# Edits to a minibinder against RuvC

The binder covered a largely helical surface, with adjoining loop and strand segments, where nonpolar side chains lay among charged ones. That surface belonged to the crossover junction endodeoxyribonuclease RuvC from unclassified Elusimicrobiota.

Target sequence: MIVLGIDPGLARCGWAVIEQNARKDNKIIDFGCIETKATTELPQRLTALYSTLEEIINKYKPHVVSLEKQYLFMNNKSVLATSQARGVIVLVAARNNLPIREYNPKLVKMSVTGYGAADKQQIQRMVKILLKLKEIPTPDDIADAMAVGLCHLNSASLNLKL

Starting binder, 90 residues: DDILDYLAKDKKDKRLFKKFQRLVRELAKDGSDKIKRQAAKVVKEMAKRHGEKGLKKMADAFRQFGMFAYAAIFNLLLKEILAARKKKKQ

All structures and effects came from computational prediction of the interface, not from measurement. Each candidate was compared with the parent sequence, the best design up to that point. Residues belong to the binder unless marked as the target's.

(1) L27->Y + Y70->V + K79->Y was predicted to be damaging. In the parent sequence, L27 in helix 2 rested against target I129, while in helix 5 Y70 covered target G114 and K79 formed a salt bridge with target D25. The candidate could not be placed reliably, so its new contacts were unknown.

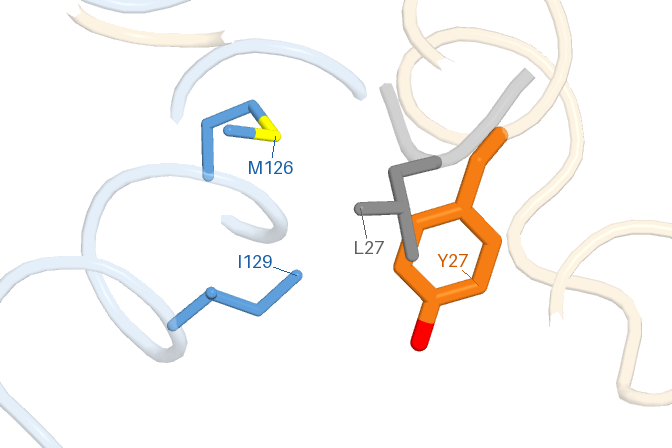
The L27->Y edit, with the old side chain in gray, the new one in orange, and target M126 and I129 in blue. Throughout, dashed lines are the polar contacts of just the one model drawn; only those that persist from model to model count as bonds in the text.

(2) The prediction for F68->Y + A72->K + L76->V was severely damaging. Along helix 5, F68 had nestled against target S111, N154 and L158, A72 had grazed target L130, and L76 had met target K132. No dependable binding mode emerged. A long, charged lysine beside a target leucine was one plausible cause.

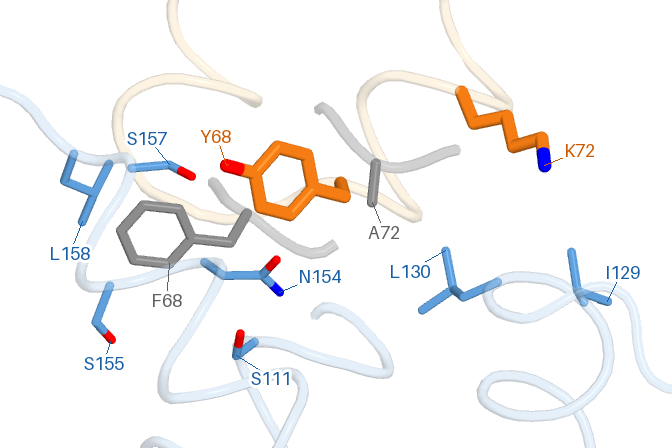
F68->Y and A72->K near target S111, L130, N154 and L158.

(3) K29->R + Y70->V + I73->W was expected to be damaging. K29 had hydrogen-bonded to target R125 through its backbone, which arginine could also do. I73 had lain on the nonpolar target pair M126 and L130, where tryptophan may have been too bulky. The modelled complex was too uncertain to confirm this, and the ring over target G114 was also gone.

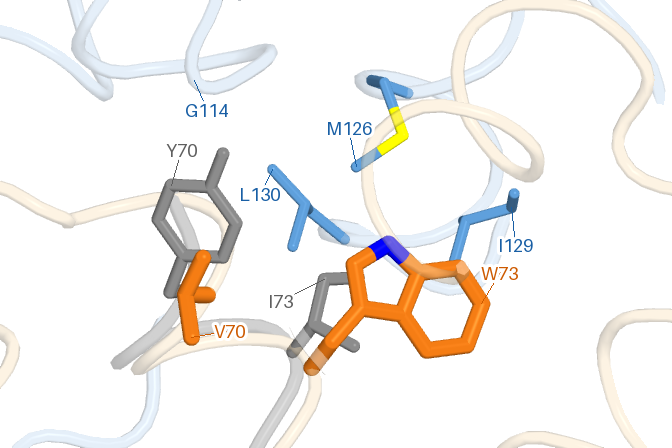
I73->W and Y70->V with target G114, M126 and L130.

(4) For K29->R + G31->D + I73->Y, the computed effect was damaging. Loop residue G31 had only brushed target R125, and the candidate had no trustworthy placement. A large ring at position 73 may again have crowded the interface, although losing a flexible glycine could also have mattered.

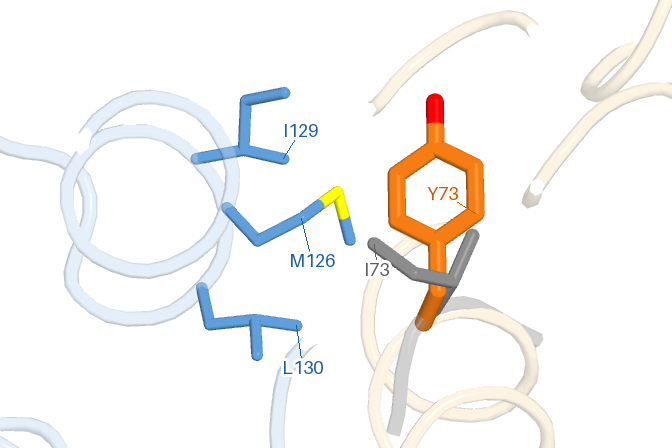
I73->Y beside target M126, I129 and L130.

(5) D30->T + Q64->A + K79->L was predicted to be strongly advantageous and became the parent sequence. L79 gave up the salt bridge and lay against target R23 and D25, suggesting that a nonpolar fit against their carbon atoms served better than the charge pair. Positions 30 and 64 remained marginal contacts. Elsewhere, L27 reached target M126 and F68 reached target L107 and S155, while R25 drew away from target Y115 and L76 from target K132. The gain could not be assigned to one edit.

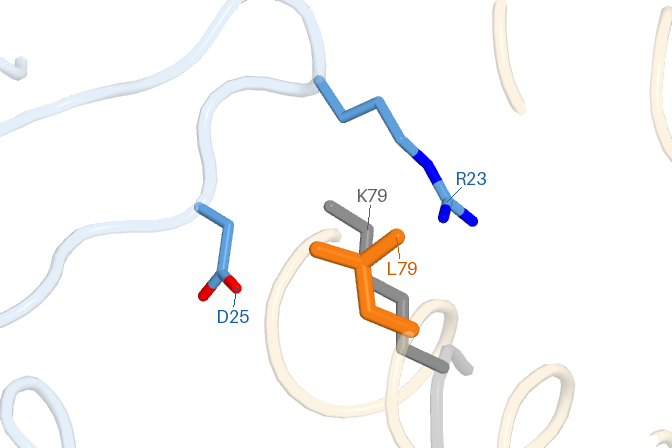
K79->L with target R23 and D25.

(6) K29->W + R63->I + L79->H came out as severely damaging in the prediction. W29 kept the backbone bond to target R125, but I63 in helix 4 lost the arginine's contact with target K24. H79 hydrogen-bonded to the backbone of target R23, while N75 lost its bonds to the backbone of target R23 and K24, possibly a poor exchange. L76 also shifted from target L130 to target I129 and K132.

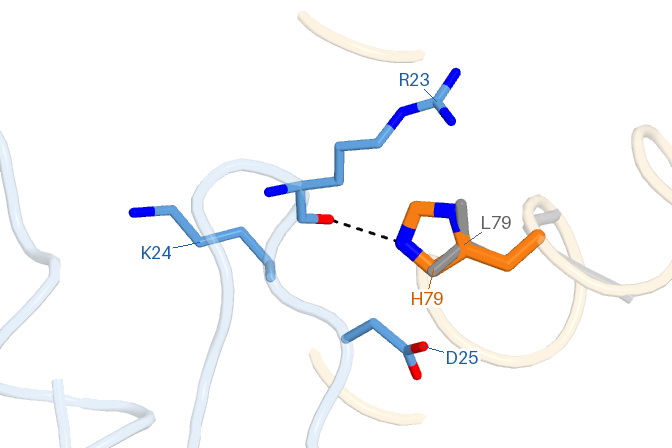
L79->H alongside target R23, K24 and D25.

(7) Modelling rated A28->L + A72->I + L79->E as severely damaging. Two alanines, at target M126 and near target L130, were enlarged, and an acidic side chain replaced the leucine beside target D25. Crowding and charge repulsion were both possible, but no reliable complex was available to distinguish them.

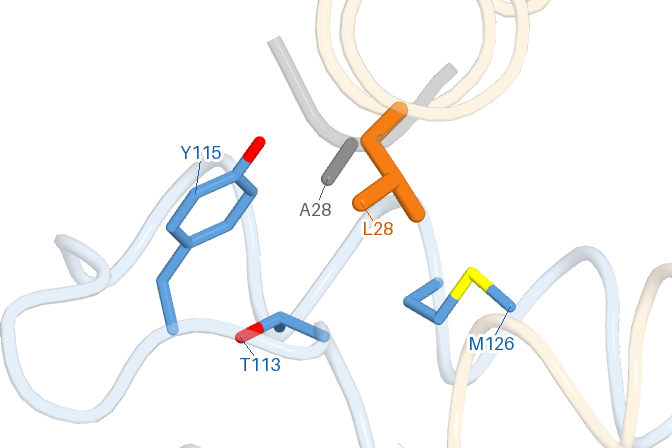
A28->L near target T113, Y115 and M126.

(8) R63->Y + A64->L + I73->W had a severely damaging predicted effect. R63 had leaned on target K24 and L158, with A64 just reaching the latter. The candidate's position on the target was unresolved, as with the earlier aromatic residues at position 73, consistent with limited room there.

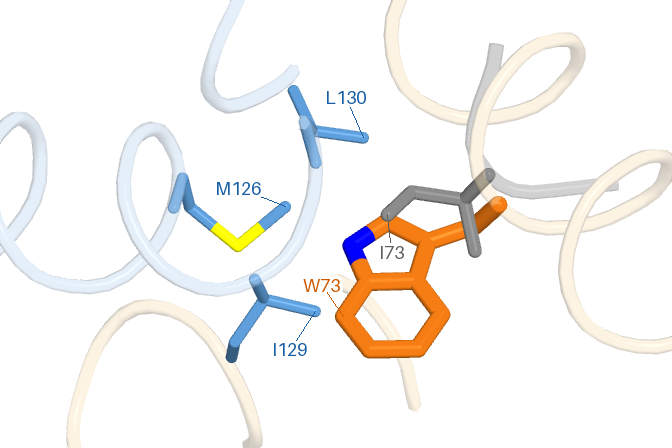
I73->W with target M126, I129 and L130.

(9) K34->E + I73->V + L82->E was predicted to be advantageous, and all three edits were carried forward. E82 in helix 5 formed a salt bridge with target R23, where leucine had made no lasting contact. The smaller V73 only skimmed target M126 and L130, while L76 settled against target I129 and K132. Position 34 stayed off the interface. The charge pair or an easier fit of helix 5 may have helped.

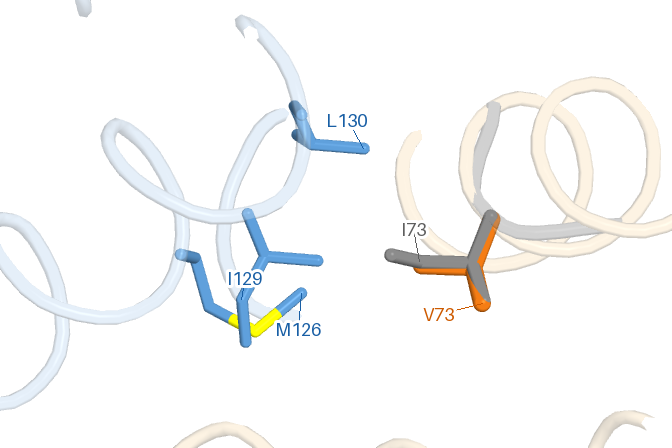
I73->V next to target M126, I129 and L130.

(10) With R25->L + L79->F + E82->Q, the expected effect was severely damaging. L25 gained packing against target G114 and Y115, and F79 added target K24. However, neutral Q82 offered target R23 only a hydrogen bond, and N75 lost its bonds to the target backbone. The added packing apparently did not repay these polar losses.

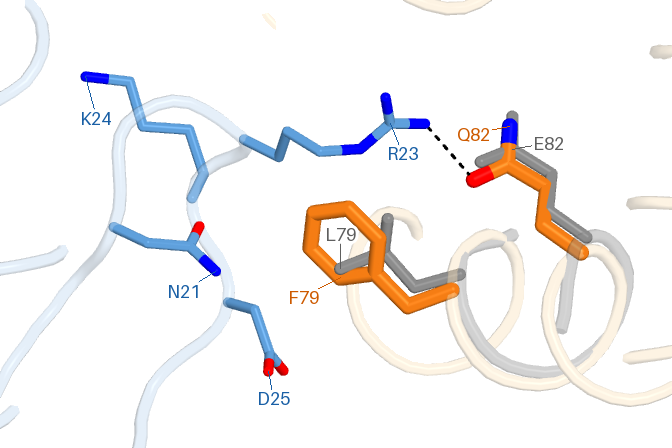
L79->F and E82->Q with target N21, R23, K24 and D25.

(11) R25->Y + K29->D + L79->S was computed to be severely damaging. Y25 found no stable partner, and D29 kept the backbone bond to target R125. Small, polar S79 lost the leucine's packing and merely grazed target D25 and K132. N75 again let go of the target backbone, suggesting that L79 had helped hold it in place.

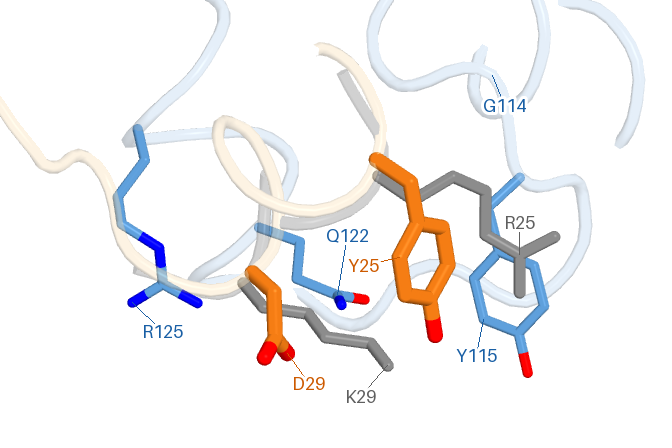
K29->D and R25->Y near target G114, Y115, Q122 and R125.

(12) The modelled outcome of V24->E + A69->K + A72->T was severely damaging. V24 had lacked a lasting contact, but A69 had sat against target S111, V112 and T113, sharing a backbone-to-backbone hydrogen bond with the first. So close an approach probably left little space for lysine, although the candidate's own placement was uncertain and A72 was enlarged too.

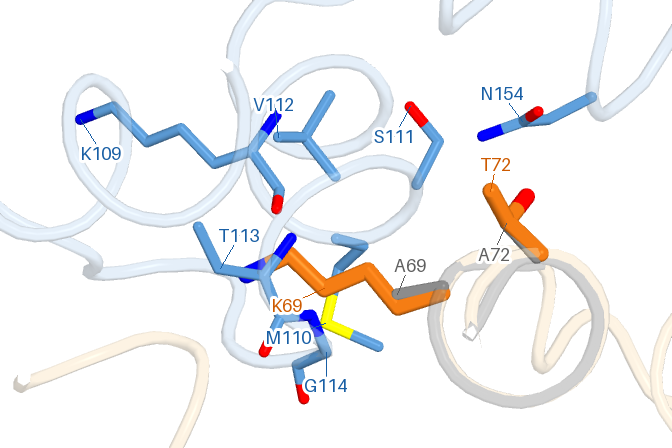
A69->K and A72->T, laid onto the parent sequence's pose, with target S111, V112, T113 and N154.

(13) Q21->E + T30->D + E82->L was predicted to be damaging. Position 21 remained out of contact, and position 30 still only brushed target R125. The one evident interface change was the lost salt bridge between E82 and target R23, which supported a role for that charge pair without isolating it.

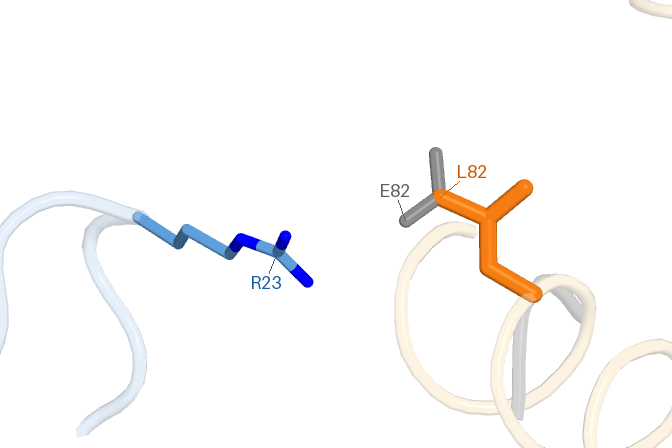
E82->L beside target R23.

(14) A28->V + K29->R + K56->I was advantageous in the prediction and became the parent sequence. V28 kept the alanine's contacts with target R125 and M126 and added target T113 and Q122, plausibly filling spare room. R29 preserved its backbone bond, and I56 lightly touched target R23. A72 moved against target L130, while packing was lost between L27 and target M126, A69 and target S111, and Y70 and target G114. The edits' separate contributions remained unknown.

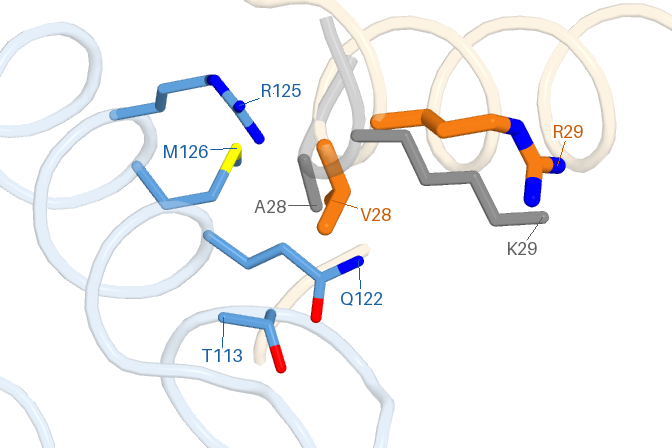
A28->V and K29->R with target T113, Q122, R125 and M126.

(15) Prediction classed R63->A + K86->A + K89->A as damaging. A63 no longer reached target K24 and only skimmed target S157 and L158. Neither lysine had steadily contacted the target, so the shortening at position 63 was the likeliest cause, though the reduced positive charge could have contributed.

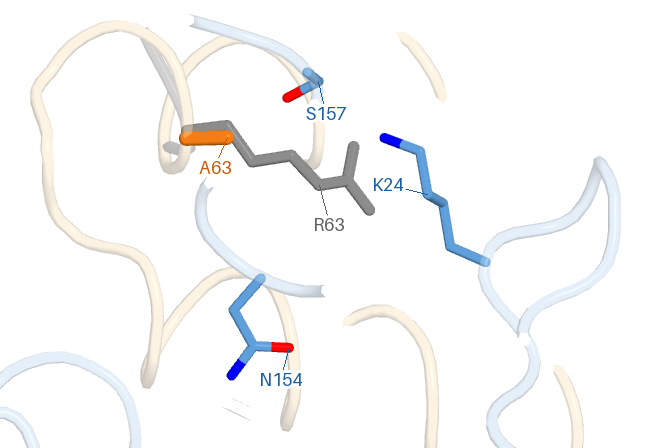
R63->A near target K24, N154 and S157.

(16) K14->R + V24->H + F68->P was predicted to be tolerated, with essentially no change, and the parent sequence was retained. P68 kept only target S111 and N154 of the phenylalanine's partners, and A69 lost its backbone bond to target S111. R14 stayed out of contact and H24 grazed target T113 and M126. New packing of R25 and V28 against target Y115 may have compensated, but the contacts did not fully explain the result.

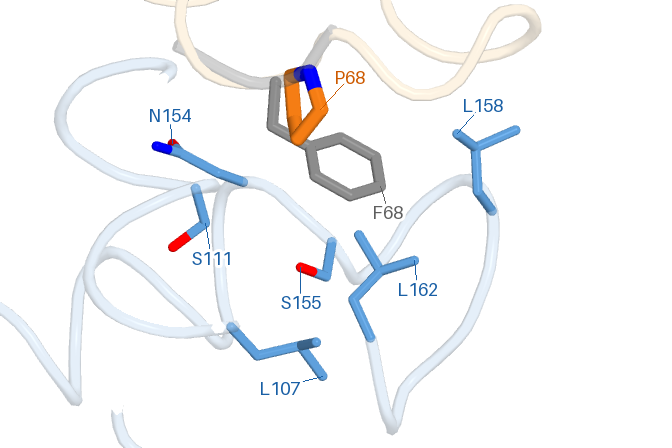
F68->P with target L107, S111, N154, S155 and L158.

The best design was candidate 14, which also carried the edits of candidates 5 and 9. It was predicted to be far better than the start, with a confidently modelled interface.

Final sequence: DDILDYLAKDKKDKRLFKKFQRLVRELVRTGSDEIKRQAAKVVKEMAKRHGEKGLIKMADAFRAFGMFAYAAVFNLLLLEIEAARKKKKQ

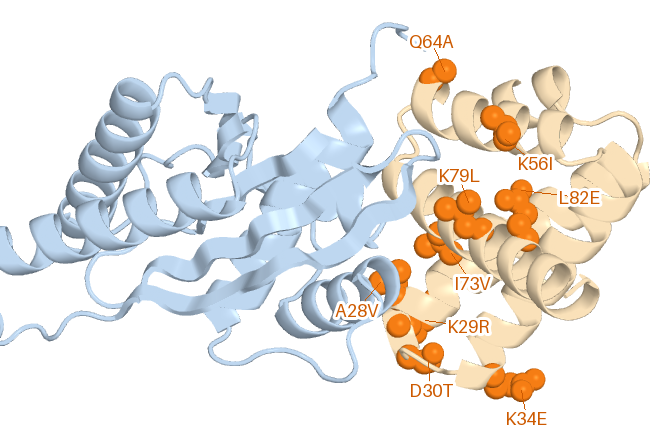
The final complex, with the target in pale blue, the binder in pale orange, and side chains that differ from the start as orange spheres.

Against this target, the predictions favored compact nonpolar side chains over the helical surface: L27 on target I129, V28 among target T113, Q122 and M126, A69 on target V112 and T113, A72 on target L130, and L76 on target I129 and K132. Positions 28 and 29 held target R125 through the backbone. F68 made broad contact, although a candidate with proline there was tolerated. Around target R23, K24 and D25, the predictions favored leucine at 79, the long R63, N75 bonding to the target backbone, and acidic E52 and E82 pairing with target R23. They disfavored candidates with large aromatics at 73, larger residues at 69 or 72, leucine at 28, or replacements for R63, L79 or E82. Because edits always came in groups, each preference remained an inference.